Designing an antibody Fv against ATP synthase subunit epsilon

How can a binder cover exposed nonpolar strands while also satisfying backbone groups and a mixture of charges? That is the problem posed by this site on F0F1 ATP synthase subunit epsilon from Cryptobacteroides. All structures and binding effects here are computed predictions, with no experimental measurement behind them.

Target sequence: MKLVIVSPTRTLCSTETDEVTFPGSAGRFTVLTGHAPLLSSLSAGEITYTSGKDRTVIAVKSGVVRVKDDNIEACVVTAEGDKR

Starting Fv: VH: QVQLPESGPRLVKPSETLSLTCSVSGESIKKSRAFWTWIRQHPGKGLEWIGNIFLPGFTWYSPSLKTRLTISIDTSKNQFYLRLNSATAADTAVYYCARVSFEKISPKGVANLMDVWGQGTTVTVSS VL: DIVMTQSPLSLPVTPGEPASISCRSSQSVLDSNGNNYLDWYLQKPGQSPQLLIYLASNRFSGVPDRFSGSGSGTYFTLKISRVEAEDVGVYYCMQSHYEVITFGQGTKVEIK

Here is the predicted structure of the unmutated complex.
Amino acid sequence: MKLVIVSPTRTLCSTETDEVTFPGSAGRFTVLTGHAPLLSSLSAGEITYTSGKDRTVIAVKSGVVRVKDDNIEACVVTAEGDKR
Amino acid sequence: QVQLPESGPRLVKPSETLSLTCSVSGESIKKSRAFWTWIRQHPGKGLEWIGNIFLPGFTWYSPSLKTRLTISIDTSKNQFYLRLNSATAADTAVYYCARVSFEKISPKGVANLMDVWGQGTTVTVSS
Amino acid sequence: DIVMTQSPLSLPVTPGEPASISCRSSQSVLDSNGNNYLDWYLQKPGQSPQLLIYLASNRFSGVPDRFSGSGSGTYFTLKISRVEAEDVGVYYCMQSHYEVITFGQGTKVEIK
Repeated sequence: MKLVIVSPTRTLCSTETDEVTFPGSAGRFTVLTGHAPLLSSLSAGEITYTSGKDRTVIAVKSGVVRVKDDNIEACVVTAEGDKR
Repeated sequence: QVQLPESGPRLVKPSETLSLTCSVSGESIKKSRAFWTWIRQHPGKGLEWIGNIFLPGFTWYSPSLKTRLTISIDTSKNQFYLRLNSATAADTAVYYCARVSFEKISPKGVANLMDVWGQGTTVTVSS
Repeated sequence: DIVMTQSPLSLPVTPGEPASISCRSSQSVLDSNGNNYLDWYLQKPGQSPQLLIYLASNRFSGVPDRFSGSGSGTYFTLKISRVEAEDVGVYYCMQSHYEVITFGQGTKVEIK
């Protein structure tokens, strides 16, 4: 799967992955290869993905994710980028 | 080589819509993972970010312009657009389009490069 | 709102001499991975802006070695070791760490 995560101003992640977990508004969910098309909002929490043996965590305040044809595109506001 | 010419009317009347086109050549918007950006520069002043669009159509706007601003893409024409409603004299500026590409620099690091700019187009809002 | 403040706003220089421009952000632009999302641009007279430095200290492709960037967090410096006539124009710092992009006011570098 191709994973792209962006903030309003920059690309945060562009990588190949076999598994990514999102903090969906209705609960955490995991995307694997062959996942059906999906459009979901994200609540505050962590995006977690694995690339090879590396595990990466991105803390987010909010966002949206689109899944289609093993392409995962997430647009997020990160906890660090929140200027409250 | 990527080029981003801006085009549109150079004179806009107050209360009308300011509309600009950025024509992208040398790169496909549909296939790109870039941000497509509008920047403006008021006479004798510095640069002001207007907004970004990322395929598949996610847009972000400057808070000061958000209520009047629309940025959109037409992948079949390889163009992206700026619409600014209810124009005033304060919208008089040179308008630039730009591309923000990215480069992976480490396992967790991504460089973001606003590396291609259009030549700019002057828009005057005057009666 | 994050504010980017440049100093000086006007910088007359003699060719062959060094120049230094500072940029201060009202909030840190350093992320938890140690990256400073602070870029420098040059707008030559009558031209579009061009990228010089990204991530505080990395020279963009084709940018001469006389340009260098440094700093972290809230305070950044662009240095030109030996100013050439082609270096005149307005220099801008820019941050992209937060939900908006913000430019400094610009520093006009000109030959005196």

Binder residues are marked HC (heavy chain) or LC (light chain), and residues without a chain label belong to the target. Numbering runs sequentially along each chain. At the start, the HC faces the target strands carrying V4, V6, V64 and C75, the LC faces the charged stretch around E80, and both meet the segment from P8 to T11. Each variant makes one swap in the working design, the best so far, and is compared with it.

1. Q: What does LC L30Q do in CDR-L1?
A: Predicted binding is unchanged. Neither leucine nor glutamine holds a lasting contact with the target, which probably explains why the added polarity matters little. Neighbouring LC D31 is no longer close to the like charge of target E80, but this brings no evident benefit. The starting Fv remains the working design.

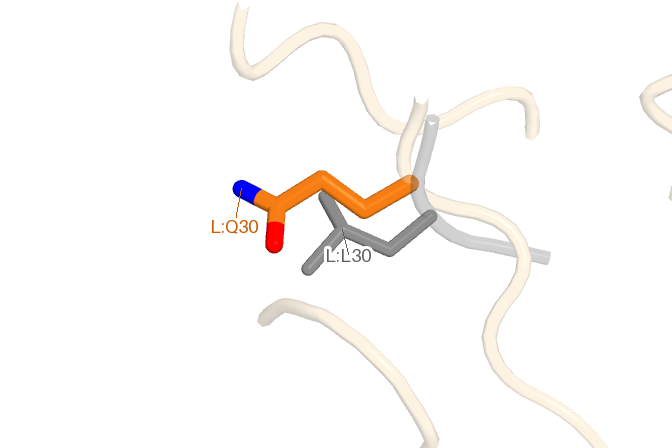
LC L30Q, with no target residue near enough to draw; close-ups show the old side chain in gray, the new one in orange and target residues in blue. In every panel, a dashed line is a polar contact in that particular model; the discussion ignores those that don't recur across predictions.

2. Q: How does LC Q27R, also in CDR-L1, compare?
A: It scores about level with the working design. Glutamine only grazes target K83, whereas arginine rests against it. Both arginine and lysine are positive, so repulsion may offset the closer fit. The swap is not kept.

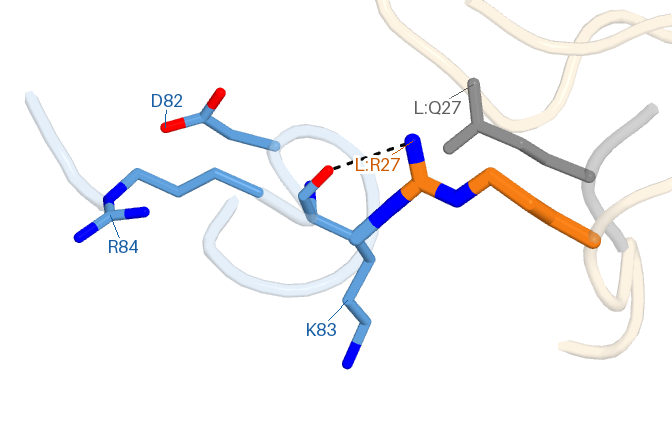
LC Q27R beside target D82, K83 and R84.

3. Q: What follows when LC S96A removes a hydroxyl from CDR-L3?
A: The predicted effect is neutral. This position hydrogen-bonds to target T9 and R10 through its backbone, which alanine does just as serine does. The hydroxyl appears dispensable, and the working design stays as it is.

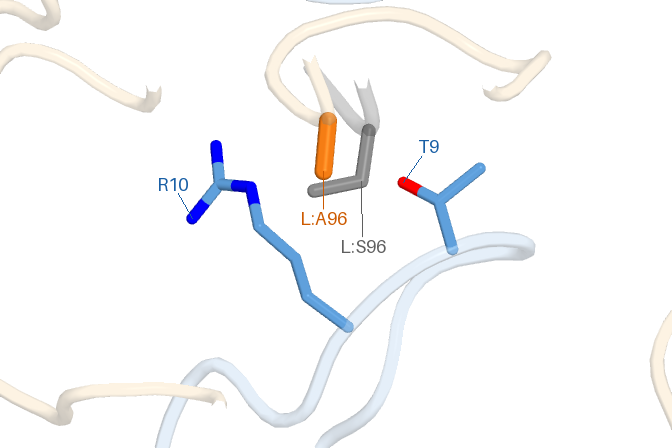
LC S96A with target T9 and R10.

4. Q: How does HC N52D fare in CDR-H2?
A: Predicted binding is reduced. Asparagine hydrogen-bonds to the backbone of target P8, while aspartate only brushes P8 and T9. Proline's backbone offers a carbonyl but no NH, so its partner must be a donor. Aspartate's carboxylate cannot fill that role, which is the likely cost. HC N52 stays.

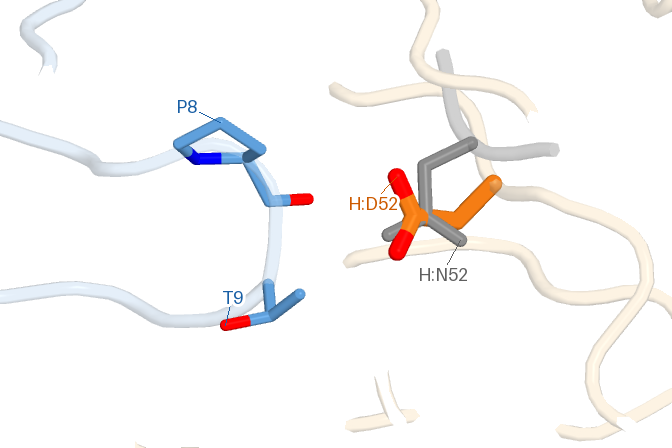
HC N52D with target P8 and T9.

5. Q: What happens when LC Y98G removes a side chain from CDR-L3?
A: The variant scores about the same. Glycine gives up tyrosine's contacts with target G81 and K83 but retains the backbone hydrogen bond to T9. Elsewhere, HC F35, HC F54 and HC W60 pick up T11, V4 and S7 respectively, and LC E99 is no longer near the like charge of D82. These shifts may balance the loss. The swap is not adopted.

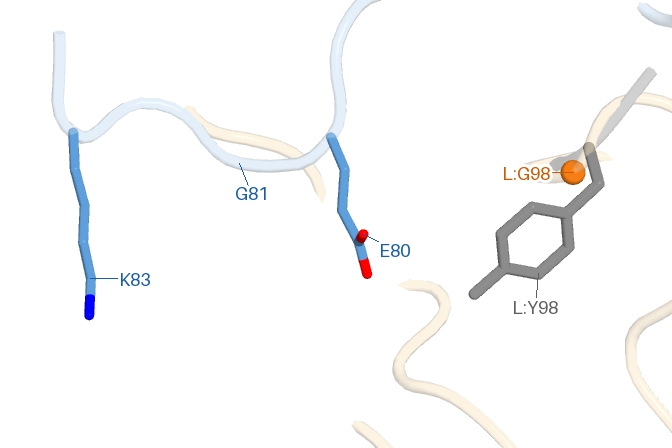
LC Y98G near target E80, G81 and K83.

6. Q: What is the effect of HC F58Y in CDR-H2?
A: The modelled interface is no better or worse. Tyrosine lies against target V64 and C75 as phenylalanine does, and its hydroxyl finds no hydrogen-bond partner on the target. HC W60 gains a contact with S7, to little effect. The working design is unaltered.

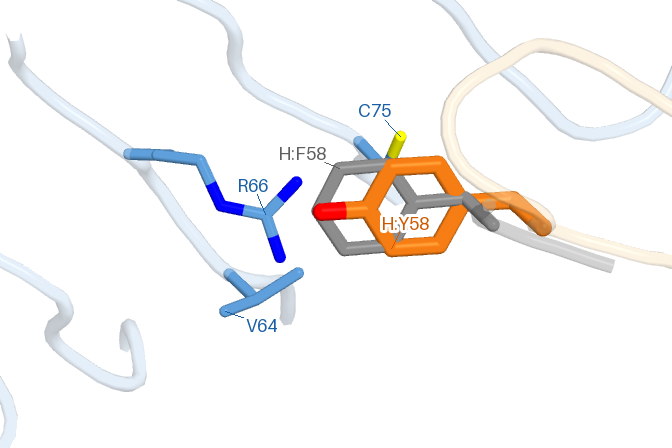
HC F58Y with target V64, R66 and C75.

7. Q: Where does LC Y98H rank?
A: It scores below the working design. Histidine keeps the backbone bond to target T9 and loses the contacts with G81 and K83, while LC E99 again ends up away from D82. Glycine loses the same contacts without penalty, so those losses alone do not explain the result. Tyrosine stays.

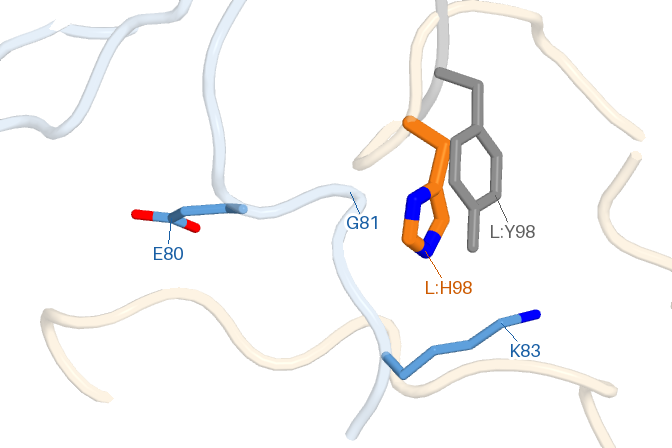
LC Y98H near target E80, G81 and K83.

8. Q: What does HC F58W do to the interface?
A: The modelled interface improves. Phenylalanine touches target V64 and C75, whereas tryptophan spreads over V6, E73, A74 and C75. HC F54 also gains V4 and HC W60 gains V6, though LC Y98 loses K83. The larger double ring probably covers this mostly nonpolar strand surface more fully than phenylalanine or tyrosine can. This variant becomes the working design.

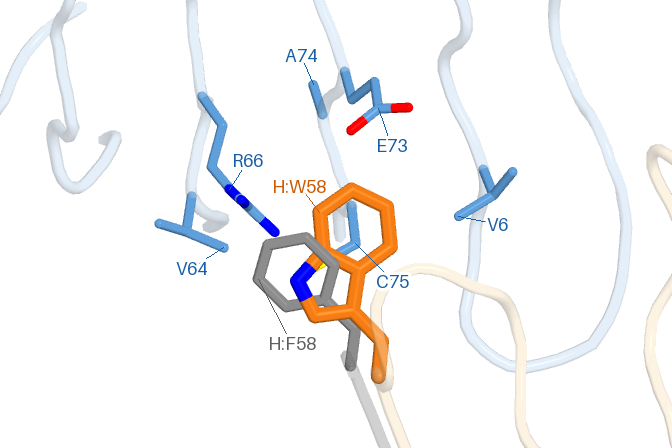
HC F58W with target V6, V64, R66, E73, A74 and C75.

9. Q: How does HC F35L, in CDR-H1, compare?
A: The predicted effect is negative. Phenylalanine spans target V6, T9 and R10, but leucine reaches only the last two, and HC W58 loses V6 as well. A new hydrogen bond from HC K104 to T15 and the return of LC Y98 to K83 do not compensate. Poorer coverage of V6 is a plausible cause, and HC F35 is retained.

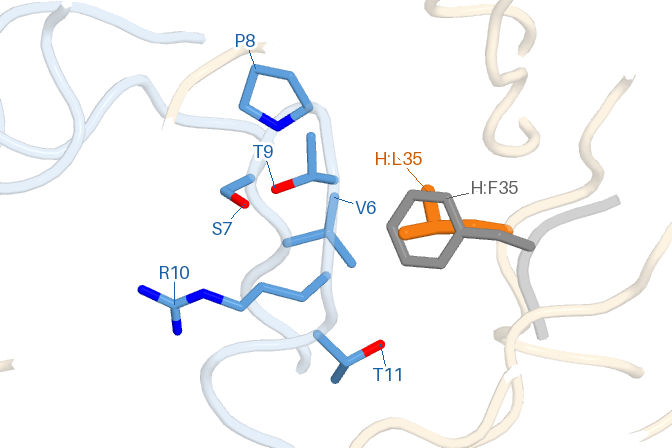
HC F35L with target V6, S7, P8, T9, R10 and T11.

10. Q: What does LC Y98G do now that HC W58 is present?
A: Predicted binding is unchanged. The backbone bond to target T9 survives, and the contact with G81 goes. HC K104 gains a hydrogen bond to T15 and HC K108 meets T56, while HC F35 loses T9 and LC E99 parts from P8 and D82. The rearrangements seem to cancel, and the swap is left out.

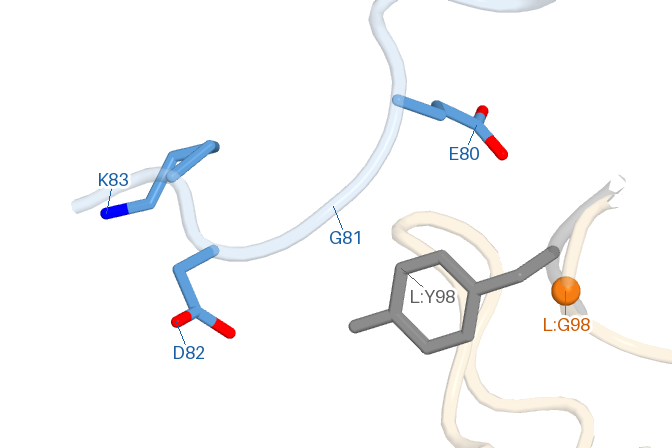
LC Y98G near target E80, G81, D82 and K83.

11. Q: What comes of LC H97F in CDR-L3?
A: It scores above the working design. Histidine hydrogen-bonds to target R10 and lies against E80. Phenylalanine keeps the E80 contact and bonds to R10 through its backbone instead, while LC Y37 loses its own hydrogen bond to R10. The contacts do not clearly account for the gain, though a less polar ring may be easier to bury here. The swap joins HC F58W in the working design.

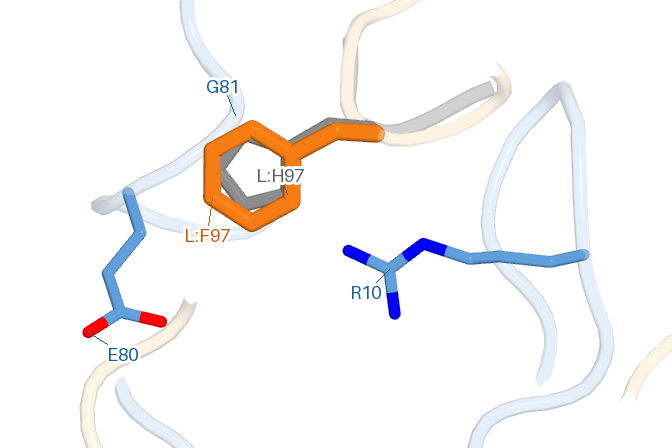
LC H97F with target R10, E80 and G81.

12. Q: How does HC F54L fare in CDR-H2?
A: The modelled interface deteriorates. Phenylalanine covers both target V4 and V6, and leucine touches only V6. Both side chains are nonpolar, so the difference probably lies in the reach and flat face of the ring. The working design keeps HC F54.

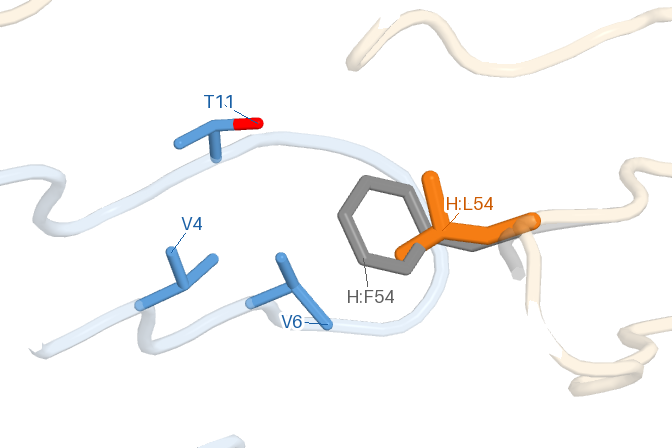
HC F54L with target V4, V6 and T11.

13. Q: What is the result of LC Y98F?
A: The predicted effect is negligible. Phenylalanine reproduces tyrosine's contacts with target G81 and K83, along with the backbone bond to T9. The hydroxyl seems to add little, and the swap is not carried forward.

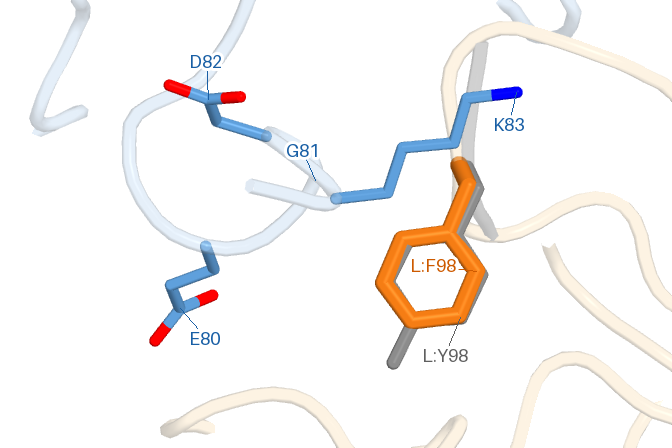
LC Y98F near target E80, G81, D82 and K83.

14. Q: How does LC Y98G behave next to LC F97?
A: It scores level with the working design. The contacts with target G81 and K83 disappear, and the backbone bond to T9 persists. HC K108 gains T56, HC F35 loses T9, and LC E99 parts from P8 and D82. Glycine's repeated neutrality suggests that no ring is required here, although tyrosine remains in place.

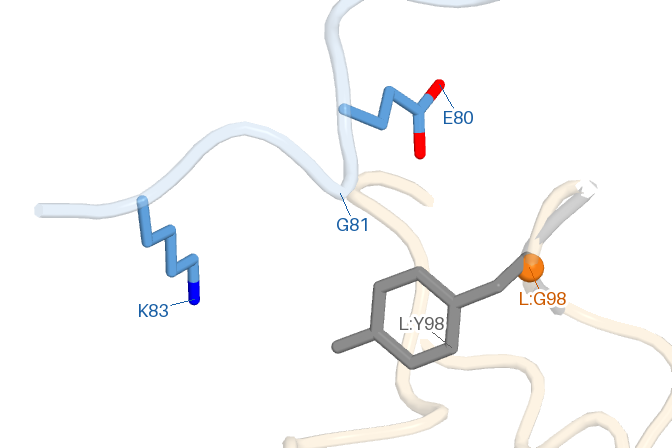
LC Y98G near target E80, G81 and K83.

15. Q: What does HC F102I do in CDR-H3?
A: Predicted binding is improved. Phenylalanine touches target T11 and S14, while isoleucine touches only T11, and HC F35 now reaches T11 too. The smaller, branched side chain may let the two binder residues fit more snugly around that threonine. The working design takes up this swap.

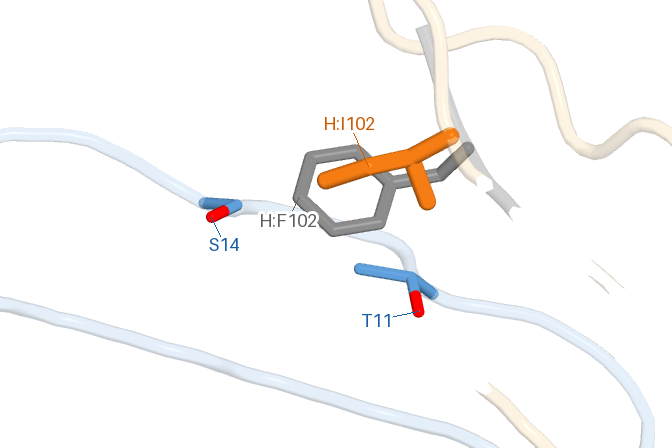
HC F102I with target T11 and S14.

16. Q: How does HC K104Q, also in CDR-H3, compare?
A: It scores below the working design. Lysine has no persistent target contact here, glutamine just skims S14, and LC F97 gains a contact with R10. These changes do not explain the decline. Losing a positive charge might matter, but that is conjecture. Lysine is kept.

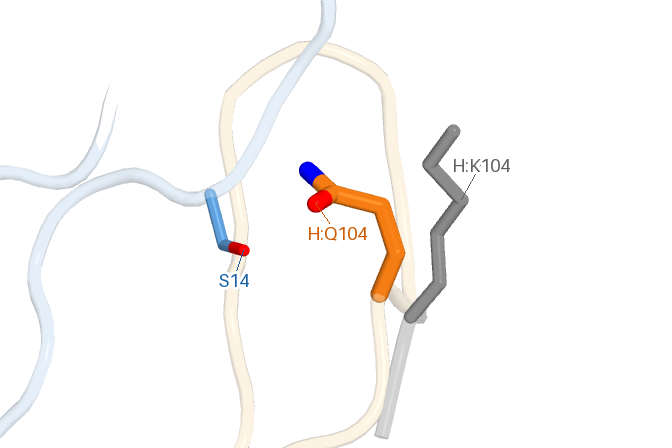
HC K104Q near target S14.

17. Q: What follows from LC E99L in CDR-L3?
A: Predicted binding is reduced. Glutamate touches target P8 and V77 and, despite lying near negative D82, forms a salt bridge with R84. Leucine touches P8 and D82 and makes a backbone-to-backbone bond with K83, but loses V77 and the bridge. LC F97 gains G81, while LC Y98 loses its bond to T9, HC F35 loses T11 and HC W60 loses V6. The lost bridge and wider disturbance probably outweigh any relief from repulsion, and glutamate stays.

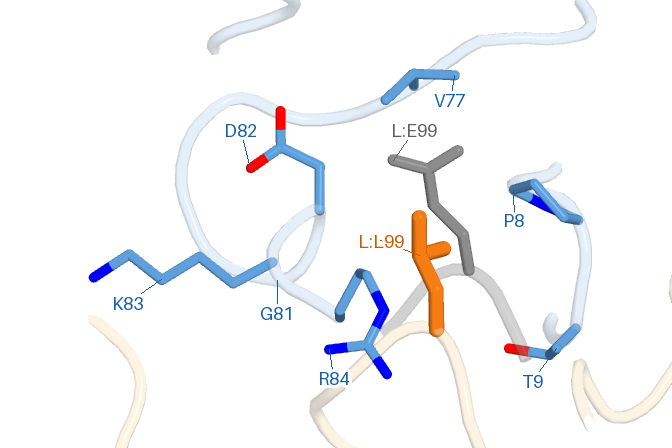
LC E99L with target P8, T9, V77, G81, D82, K83 and R84.

18. Q: What is the effect of HC W60F in CDR-H2?
A: Predicted binding holds about steady. Tryptophan covers target V6, S7, P8 and C75, and phenylalanine only P8 and C75. HC F35 also loses T11, and HC P56 loses R66. The surviving ring contacts may be the ones that count, but the contacts alone leave the tolerance unexplained. The swap is not kept.

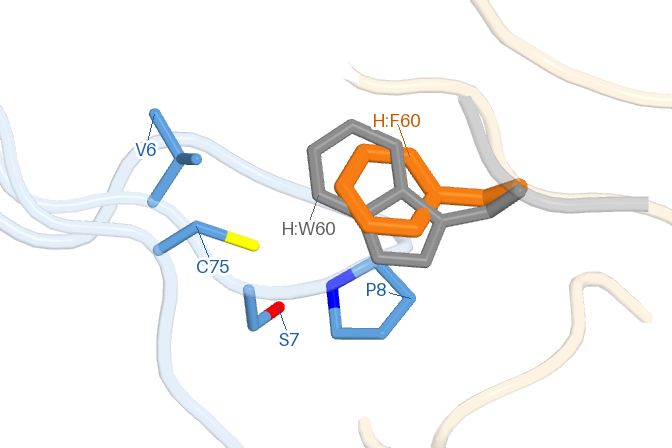
HC W60F with target V6, S7, P8 and C75.

The best design overall carries HC F58W, LC H97F and HC F102I. It scores far above the starting Fv, and its interface is predicted with confidence.

Final Fv: VH: QVQLPESGPRLVKPSETLSLTCSVSGESIKKSRAFWTWIRQHPGKGLEWIGNIFLPGWTWYSPSLKTRLTISIDTSKNQFYLRLNSATAADTAVYYCARVSIEKISPKGVANLMDVWGQGTTVTVSS VL: DIVMTQSPLSLPVTPGEPASISCRSSQSVLDSNGNNYLDWYLQKPGQSPQLLIYLASNRFSGVPDRFSGSGSGTYFTLKISRVEAEDVGVYYCMQSFYEVITFGQGTKVEIK

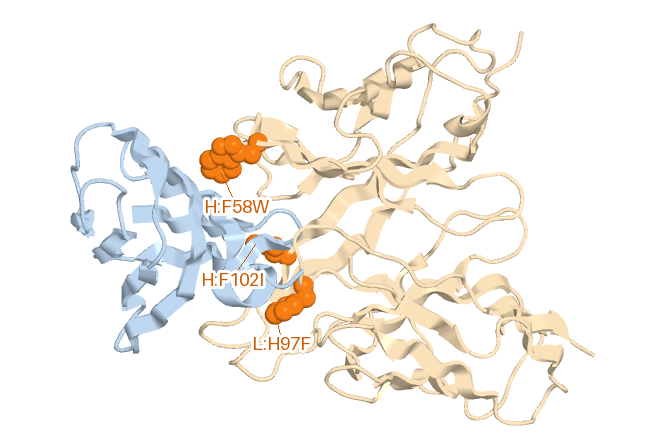
The whole final complex, with the target in pale blue, the binder in pale orange and the side chains that differ from the start as orange spheres.

For this target, the predictions favor broad aromatic coverage of the strands around V4, V6 and C75. That means tryptophan at HC 58, phenylalanine rather than leucine at HC 35 and HC 54, and either tryptophan or phenylalanine at HC 60. Beside target T11, the more compact isoleucine is preferred to phenylalanine at HC 102.

Along target P8 to R10, the models favor a hydrogen-bond donor, asparagine, at HC 52, and retain backbone bonds from LC 96 to LC 98. Phenylalanine is preferred to histidine at LC 97, against target E80. LC 96 accepts serine or alanine, and LC 98 accepts tyrosine, phenylalanine or glycine. The swaps tried at LC 27 and LC 30 make little predicted difference.

The predictions also favor keeping glutamate at LC 99, opposite target R84, and lysine at HC 104, though the reason for the latter is unclear. They argue against aspartate facing the P8 backbone, histidine at LC 98, leucine at LC 99, and trading the rings at HC 35 or HC 54 for leucine.